User: The target is a peptidase M10 metallopeptidase domain-containing protein from an Acidobacteriota bacterium.

Target sequence: MTLGAGRAEADGKAVIGQVRLYSPYATTVDRALKGARQRLARPGCQRVFSDFHDAAGRPLQEELERMGATGEEFLGELLFYDGSEGDRCLRGATLAYTFPGSRVVFVCAAEFARSARHDPFLTEAALIHESLHSLGLGENPPTSAAITARVMSRCRQ

Starting minibinder: RRRRRRFGLNEDWSPDQRSQAIAFLLNLIRAIARRGEEDEEEDEEERRAVFEELMAFIEKFFGGMPEFEEVEKKLRKLSASQIREVFRVLQVM

Folding the sequences together gives this model.
């Protein structure tokens, strides 16, 4: 899989084939992904990629620039799989998770769908949050809660 | 301070990182299997070849771990196209 511009070469801003969950949940995740990308089209929300740093101490925005991609385009290149049987989802509090540097995001499908009905912004923020990890943001520090709070602060508009 | 690596297979992972990675791989296999695509490739020889290729690739990172046997068992149940999807995801990063 080619990063950034390679994903876009067929369709421009492609979102196609990203959501690989079982059918009843795929529409919900796709809708949240579109909403999250709309938020990332706004300069205020885009600033979140400069708020966090990878393990080398470089702002995540620099990684995006190295790829030749915006945060919106990068989010559009992630792959979303069903994580419902994983331990992280079985606790019932997690919407999605990934590992630092991974382009795969696992979605806790039932919890995600429920939250999408009541707080669509929270599901959009969760996807943006995971994209930060995919760019190399680690954990401890910062805490997951701190990451979410900053995403919501930047991207609420 | 310890650096976080991006997802991708790494022979130098700590035991904790390796455990997280194999759990991630198992979740990926489960997710791909559950999608239930039209999955029976006609060509069993092709399926076996791609299975052996993937197994050889991941054995360098996970061989000897107790979870590796479960990975093998689950991969044996996948179609050739599903195995290629797992392989593509693991390599493309």
């Amino acid at each position: 899989m080619t990063l950034g511009a390679g994903r876009a070469e067929a369709d421009g801003k492609a979102v196609i084939g990203q959501v690989r969950l079982y059918s009843p949940y795929a529409t919900t995740v796709d809708r949240a992904l579109k909403g999250a990308r709309q938020r990332l089209a706004r300069p205020g929300c885009q600033r979140v990629f400069s708020d966090f740093h990878d393990a080398a101490g470089r702002p995540l925005q620099e990684e995006l620039e190295r790829m030749g991609a915006t945060g919106e385009e990068f989010l559009g290149e992630l792959l979303f799989y069903d994580g419902s049987e994983g331990d992280r989802c079985l606790r019932g509090a997690t919407l999605a998770y990934t590992f630092p540097g991974s382009r795969v995001v696992f979605v806790c499908a039932a919890e995600f769908a429920r939250s999408a009905r009541h707080d669509p912004f929270l599901t959009e923020a969760a996807l943006i949050h995971e994209s930060l990890h995919s760019l190399g943001l680690g954990e401890n520090p910062p805490t997951s809660a701190a990451i979410t709070a900053r995403v919501m602060s930047r991207c609420r508009q | 301070r310890r650096r976080r690596r991006r997802f991708g297979l790494n022979e130098d992972w700590s035991p904790d990182q390796r455990s997280q990675a194999i759990a991630f791989l198992l979740n990926l296999i489960r997710a791909i299997a559950r999608r239930g695509e039209e999955d029976e490739e006609e060509d069993e020889e092709e399926r076996r070849a791609v299975f052996e290729e993937l197994m050889a690739f991941i054995e360098k990172f996970f061989g000897g771990m107790p979870e590796f046997e479960e990975v093998e068992k689950k991969l044996r149940k996948l179609s050739a196209s599903q195995i290629r999807e797992v392989f593509r995801v693991l390599q493309v990063m």

Expert: All the structures and binding changes discussed here come from computational prediction, not from observation.

User: The first step is Arg4Met/Arg35Asn/Glu85Asp. In the binder, Arg4 has no lasting contact, Arg35 lies against target Leu21 and the like-charged Arg20, and Glu85 makes a salt bridge with that arginine and a hydrogen bond with target Tyr81. Is the target predicted to be bound less tightly afterwards?

Expert: Yes, less tightly, and the model cannot place the variant reliably. The shorter Asp85 may fall short of its partners, but the three swaps cannot be separated. The starting design remains the reference, the best so far.

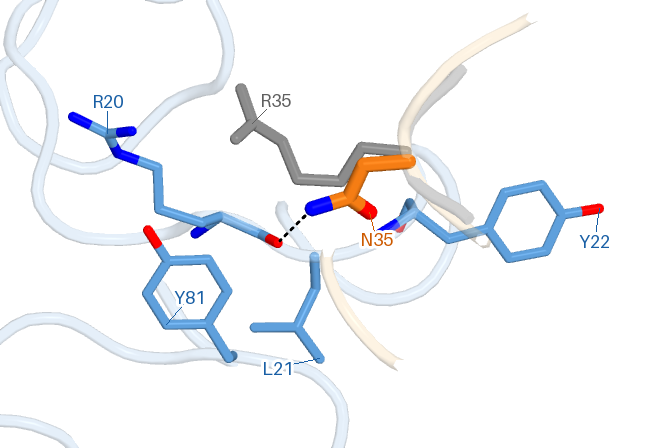
Arg35Asn near target Arg20, Leu21, Tyr22 and Tyr81, with the old side chain gray, the new one orange and target residues blue. Each close-up shows one of several predicted models, with close polar atoms joined by dashes; some don't hold up in repeat predictions, and the text doesn't count them.

User: Val89, in the binder's fourth helix, rests against target Tyr81. What's the predicted verdict on Val89Phe?

Expert: Unfavourable, with weaker binding and no dependable placement. As this is a lone swap, the phenyl ring is responsible, probably because it needs more room than there is beside Tyr81.

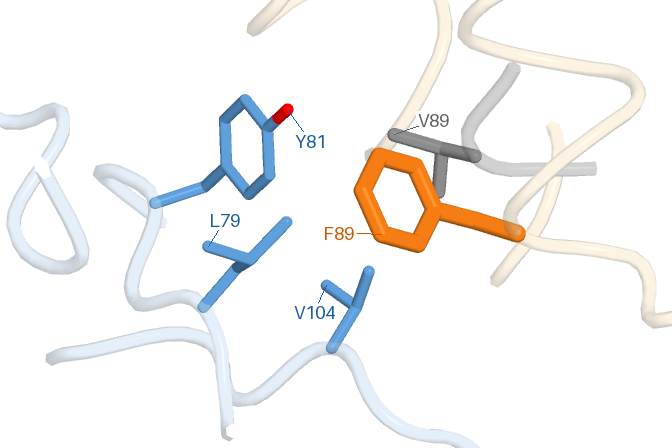
Val89Phe near target Leu79, Tyr81 and Val104.

User: Binder Arg5 grazes target Gly101. In the first helix, Phe24 lies across target Phe99, Ser102, Val104 and Phe106, and Leu28 meets Tyr81. Could Arg5Leu/Phe24Tyr/Leu28Thr give a tighter hold?

Expert: No, the predicted hold is far looser, and the binding arrangement is uncertain. Both helix swaps put a hydroxyl against a largely nonpolar surface, which could be costly, though neither is tested alone.

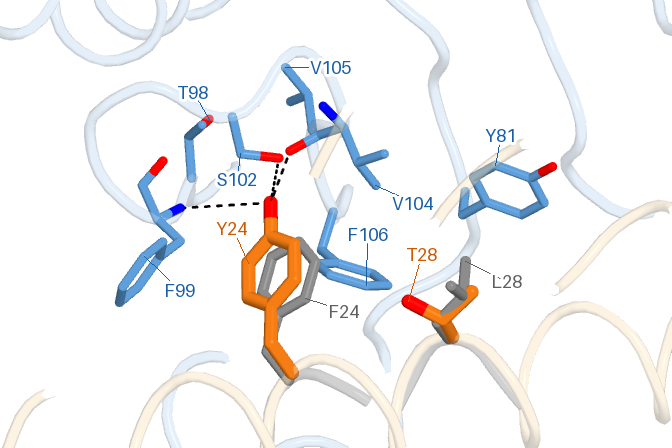
Phe24Tyr and Leu28Thr near target Tyr81, Phe99, Val104 and Phe106.

User: Suppose we introduce Phe7Met/Asn27Gly/Arg30His. The binder's Phe7 touches target Phe99 and Ser102, Asn27 hydrogen-bonds to Tyr97 and touches Phe106, and Arg30 brushes target Glu85. What happens to binding?

Expert: Predicted binding stays put, so the reference stands. The binder shifts, Met7 finds no lasting partner and Gly27 only skims target Phe106, while His30 hydrogen-bonds to target Glu85. That gain may offset the losses.

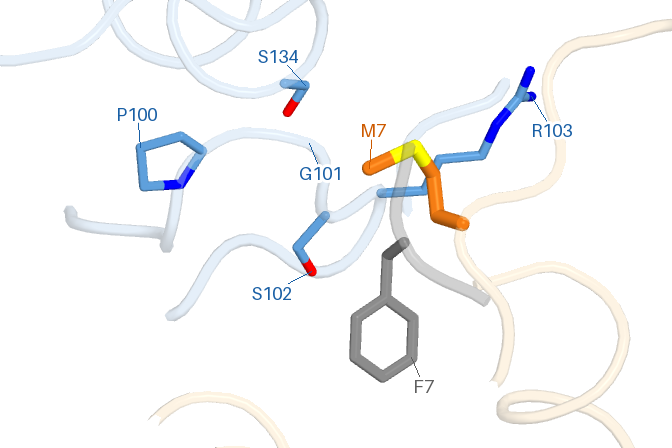
Phe7Met near target Gly101, Ser102 and Arg103, with the old binder laid onto the new pose.

User: Binder Asn27 has that bond to target Tyr97, whereas loop residues Arg6 and Glu38 make no regular contact. Claim: Arg6Ser/Asn27Asp/Glu38Pro binds better than the reference. Agree or disagree?

Expert: Agree, it is predicted to bind better and becomes the reference. Asp27 keeps the bond to target Tyr97 and the contact with Phe106, while Ser6 and Pro38 stay off the target. The binder resettles, bringing its Ala21 against target Phe99 and its Phe24 against Thr98. A carboxylate may accept the tyrosine's hydrogen bond more strongly, but the loop swaps could also contribute.

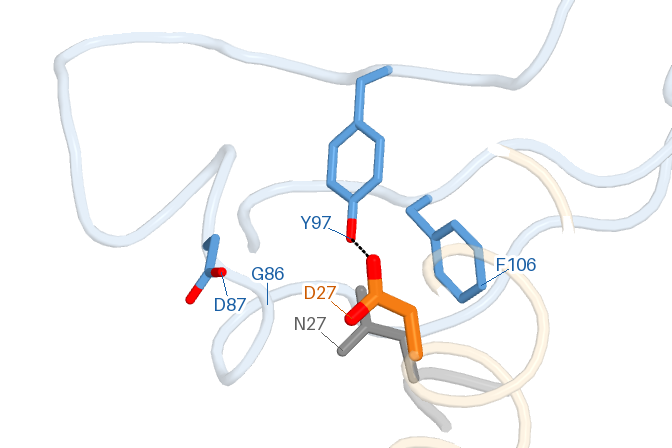
Asn27Asp near target Tyr97 and Phe106.

User: Binder Ala23 has no stable partner, and Val92, in the fourth helix, just reaches target Arg103. With Ala23Glu/Val92Tyr, would the binder hold on more firmly?

Expert: Yes, more firmly in the prediction, and both swaps join the reference. Tyr92 lies against target Leu79 and Arg103, with backbone hydrogen bonds involving Ser102 and Arg103. Binder Phe7 also gains target Met67. Glu23 has no lasting contact, so the ring's greater reach is the likelier explanation, although it isn't isolated.

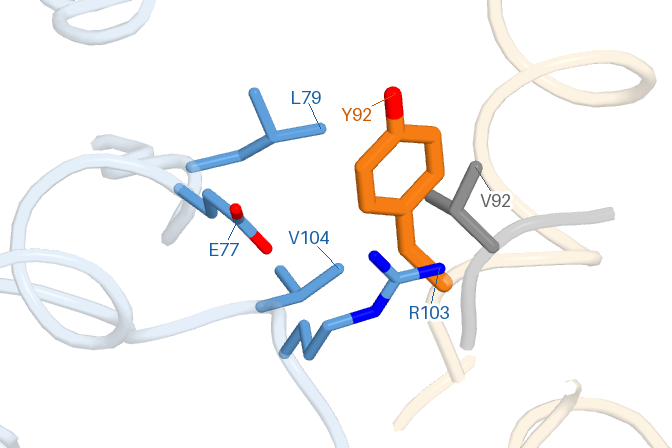
Val92Tyr near target Glu77, Leu79, Arg103 and Val104.

User: Binder Phe7 now sits against target Met67, Gly101 and Arg103. Gln91 brushes Arg103, and Met93 skims Phe99, Gly101, Ser102 and Val104. Will the target be bound less tightly after Phe7Glu/Gln91Asp/Met93Lys?

Expert: Yes, less tightly, the model predicts. None of the new residues keeps a steady contact. As the binder moves, its Arg88 gains a backbone hydrogen bond with target Arg103, but Tyr92 loses its own, along with its contact with Leu79. Charged side chains probably suit these partly greasy sites poorly.

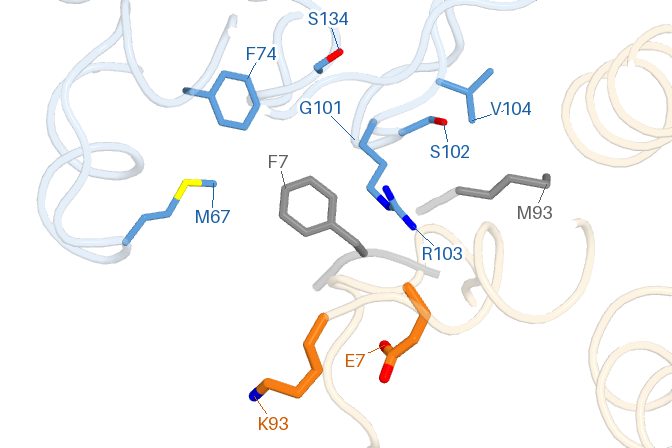
Phe7Glu and Met93Lys near target Met67, Phe74, Gly101 and Arg103.

User: Binder Arg5 grazes target Glu63, Ala31 in the first helix meets Tyr81, and Arg88 rests on Ile16. What's the verdict on Arg5Lys/Ala31Leu/Arg88Ile?

Expert: Strongly unfavourable, with much weaker predicted binding. Lys5 has no partner, Leu31 lands on target Gly83 and Glu85, and Ile88 only brushes Arg20. Binder Arg34 and Arg35 gain hydrogen bonds in a shifted pose, but Asp27 loses target Tyr97, and Phe7 and Phe24 each lose a contact. Leucine may push the helix out of place where alanine fits snugly.

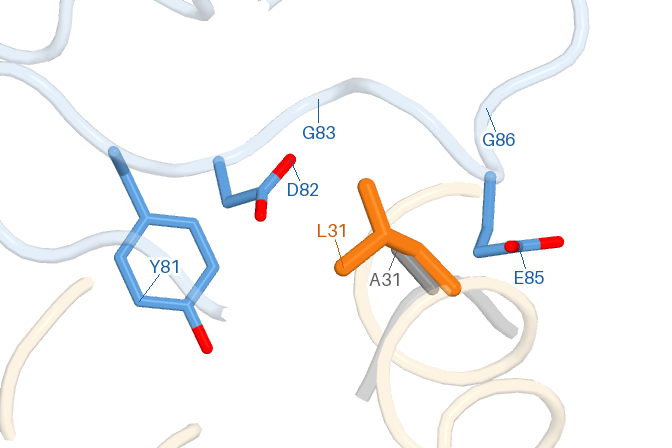
Ala31Leu near target Tyr81, Gly83 and Glu85, with the old binder laid onto the new pose.

User: Binder Asp27 engages target Tyr97 and Phe106, and Leu28 touches Tyr81. Could Asp27Phe/Leu28Phe tighten the hold?

Expert: No, a far looser hold is predicted, with no trustworthy placement. Phe27 cannot supply the side-chain hydrogen bond, and two adjacent rings may crowd this face of the helix.

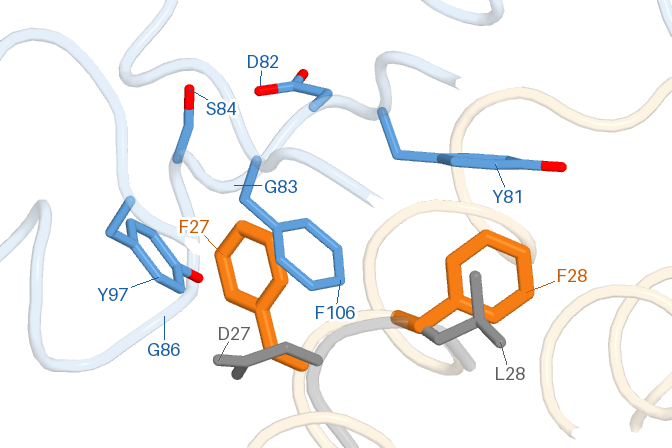
Asp27Phe and Leu28Phe near target Tyr81, Tyr97 and Phe106, with the variant laid onto the earlier design's pose.

User: Binder Arg5 is lightly touching target Glu63, and Val89 contacts Leu79 and Tyr81. What happens to binding with Arg5Pro/Val89Ala?

Expert: Computed binding stays about level, and the reference is unchanged. Pro5 still grazes target Glu63, and Ala89 keeps Tyr81 but not Leu79. Position 89 seems to tolerate shrinking better than it tolerates a phenyl ring.

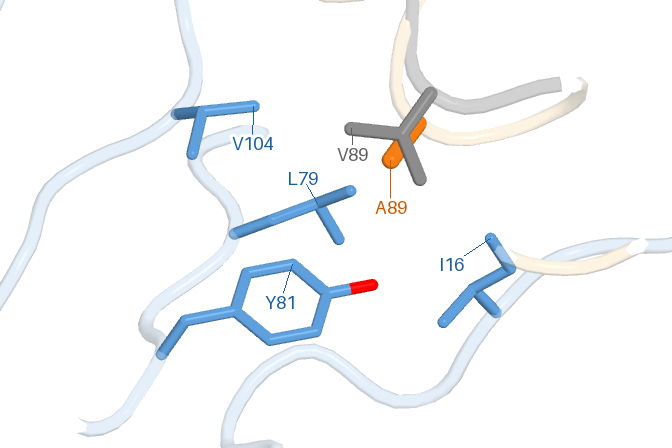
Val89Ala near target Leu79, Tyr81 and Val104.

User: Binder Arg1 has no regular partner, while its Glu85 bonds to target Arg20 and Tyr81. Claim: Arg1Lys/Glu85Asp is the better binder. Agree or disagree?

Expert: Disagree; it is predicted to bind far worse. Neither new residue holds a contact, the pose changes, and binder Phe7 loses target Met67 and Arg103. The swap at position 1 is mild, so the likely cause is Asp85, which has the same charge as glutamate but is one carbon shorter. That also fits the first step.

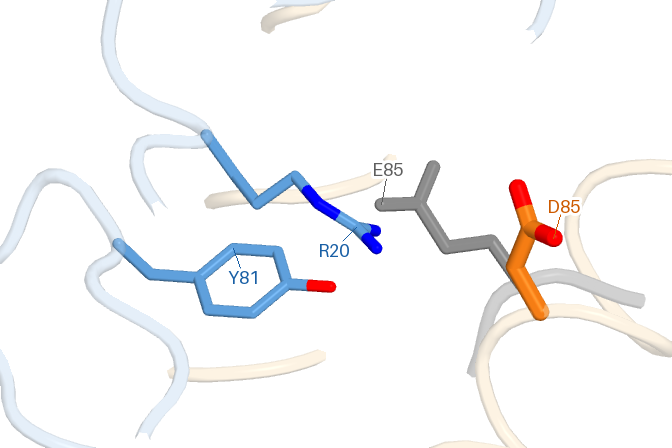
Glu85Asp near target Arg20 and Tyr81.

User: Binder Asp27 meets target Tyr97 and Phe106, and Val89 meets Leu79 and Tyr81. Would Asp27Leu/Val89Trp hold the target more firmly?

Expert: No, much less firmly by prediction, and the model settles on no clear arrangement. Leucine gives up the hydrogen bond, and tryptophan is bulkier still than the phenylalanine tried at 89. Either could be to blame.

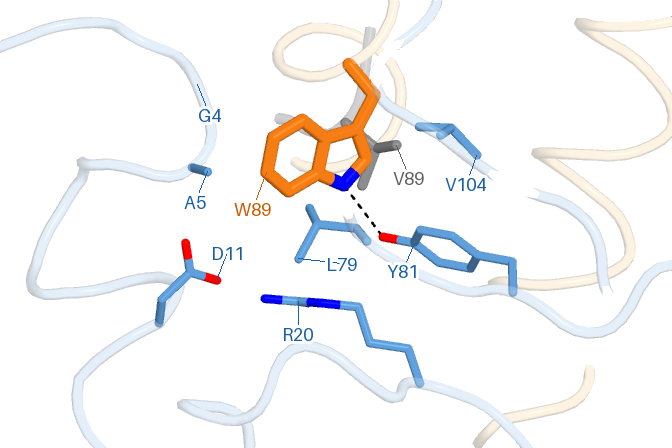
Val89Trp near target Arg20, Leu79, Tyr81 and Val104.

User: Binder Phe24 spans target Thr98, Phe99, Ser102, Val104 and Phe106, while Arg5 skims Glu63. Will the target be bound less tightly after Arg5Val/Phe24Leu?

Expert: No, about equally tightly in the model, so the reference stays. Val5 still skims target Glu63, and Leu24 keeps only Phe99 and Phe106. Binder Gln17, Ala31 and Met93 pick up target Phe99, Asp82 and Val104, respectively. The ring at 24 appears dispensable despite its broad contact.

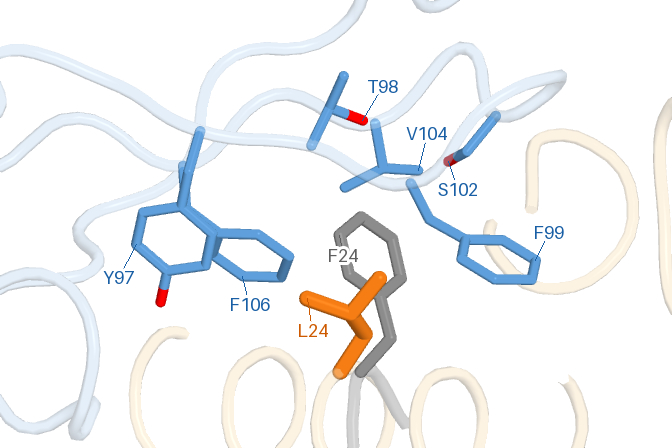
Phe24Leu near target Phe99, Val104 and Phe106.

User: With binder Phe24 covering that same patch, what's the verdict on Phe24Gly?

Expert: Favourable: predicted binding improves, and this becomes the reference. Gly24 hardly reaches target Phe99 and Phe106, but the binder repositions so that its Glu23 forms a salt bridge with target Arg88 and lies against Phe99. Glycine usually costs helix stability, yet here removing the ring seems to let the helix settle more favourably.

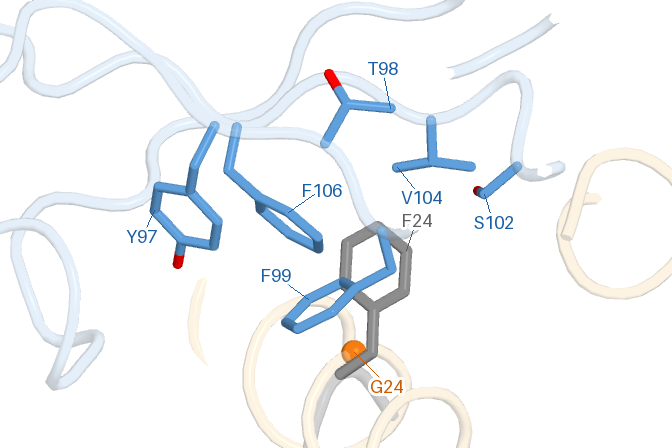
Phe24Gly near target Tyr97, Phe99, Val104 and Phe106.

User: Binder Ser6 has no lasting contact, and Arg30 brushes target Glu85. Could Ser6Asn/Arg30Lys give a tighter hold?

Expert: No, the modelled hold stays similar, and neither swap is kept. The pose shifts, Asn6 remains free, and Lys30 lies against target Glu85 and hydrogen-bonds to its backbone. The contacts don't explain why this brings no gain.

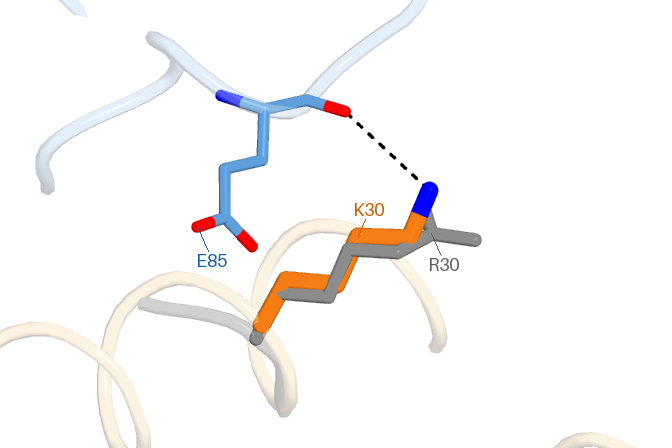
Arg30Lys near target Glu85.

User: Binder Glu23 pairs with target Arg88 and touches Phe99, Gly24 skims Phe99 and Phe106, and Arg34 touches Tyr22 and forms salt bridges with target Asp82 and Glu85. What happens with Glu23Tyr/Gly24Tyr/Arg34Trp?

Expert: Predicted binding decreases. Tyr23 has no steady partner, and Trp34 touches only target Asp82. Tyr24 contacts target Tyr97, Thr98, Phe99 and Phe106 and hydrogen-bonds to the Thr98 backbone, and the shifted binder gains contacts through Trp13, Ala21 and Arg30. These apparently fail to repay the lost salt bridges, and restoring bulk at 24 may itself hurt.

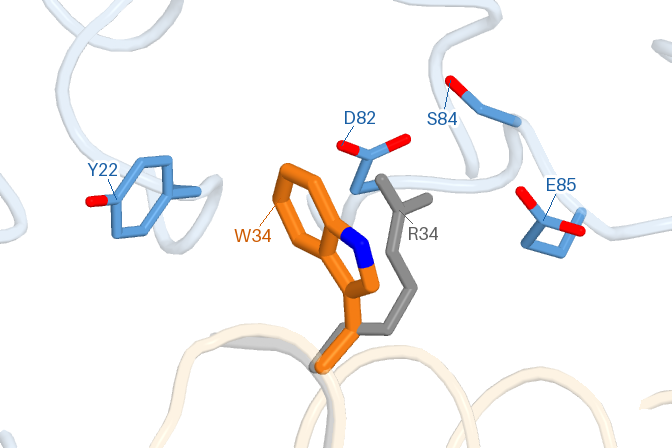
Arg34Trp near target Tyr22, Asp82 and Glu85.

User: Binder Glu23 has its salt bridge to target Arg88, Arg30 grazes target Glu85, and Val89 rests on Leu79 and Tyr81. Claim: Glu23Val/Arg30Gln/Val89Leu beats the reference. Agree or disagree?

Expert: Disagree; predicted binding is far worse. Val23 keeps target Phe99 without the salt bridge, Gln30 hydrogen-bonds to target Glu85, and Leu89 retains only Tyr81. The binder moves, and its Phe7 loses target Met67, Phe74 and Gly101. The missing charge and the added bulk at 89 are both plausible causes.

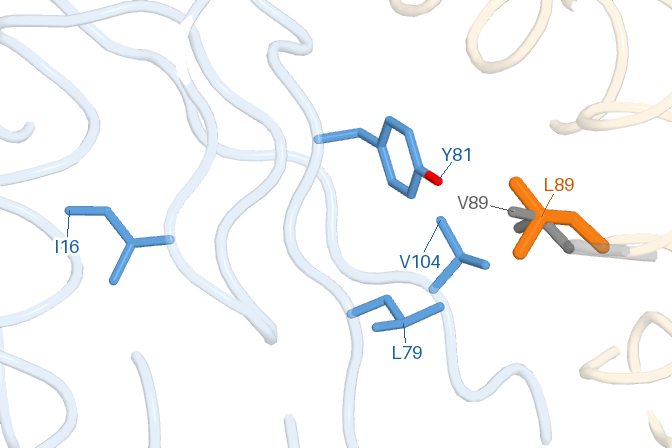
Val89Leu near target Ile16, Leu79, Tyr81 and Val104.

User: Which design is best overall, and what does this target want from a binder?

Expert: The best carries Arg6Ser/Ala23Glu/Phe24Gly/Asn27Asp/Glu38Pro/Val92Tyr. It is predicted to bind far better than the start, with a confidently modelled interface.

Its sequence: RRRRRSFGLNEDWSPDQRSQAIEGLLDLIRAIARRGEPDEEEDEEERRAVFEELMAFIEKFFGGMPEFEEVEKKLRKLSASQIREVFRVLQYM

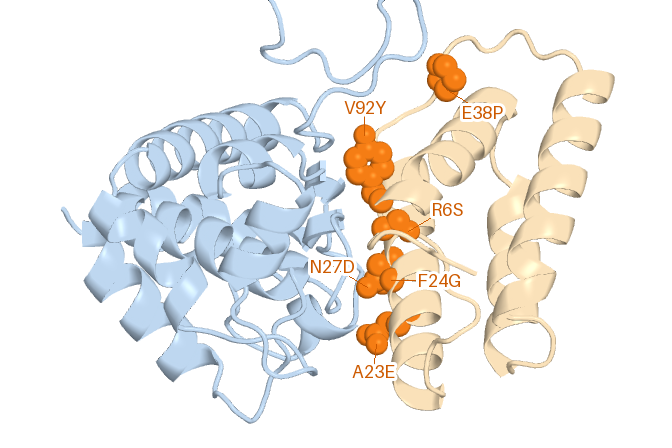
The whole final complex, with the target pale blue, the binder pale orange and side chains that differ from the start as orange spheres.

The predictions favor a close fit around target Tyr81, supplied by binder Leu28, Ala31, Ile32 and Val89, with small side chains at 31 and 89. They favor glycine at binder position 24, facing target Phe99 and Phe106. Rings suit the sites farther out, with binder Phe7 against target Met67 and Phe74, and Tyr92 against Leu79 and Arg103.

The favored polar pairings are binder Glu85 with target Arg20 and Tyr81, binder Arg34 with target Asp82 and Glu85, binder Glu23 with target Arg88, and binder Asp27 with target Tyr97. Binder positions 5, 6 and 30 look more forgiving.

The predictions argue against anything larger than valine at binder position 89 and against shortening binder Glu85. With less certainty, since these swaps come in groups, they also argue against bulk at 31, tyrosine at 24, large nonpolar residues at 27, a charge at 7, and giving up the salt bridges at 23 and 34.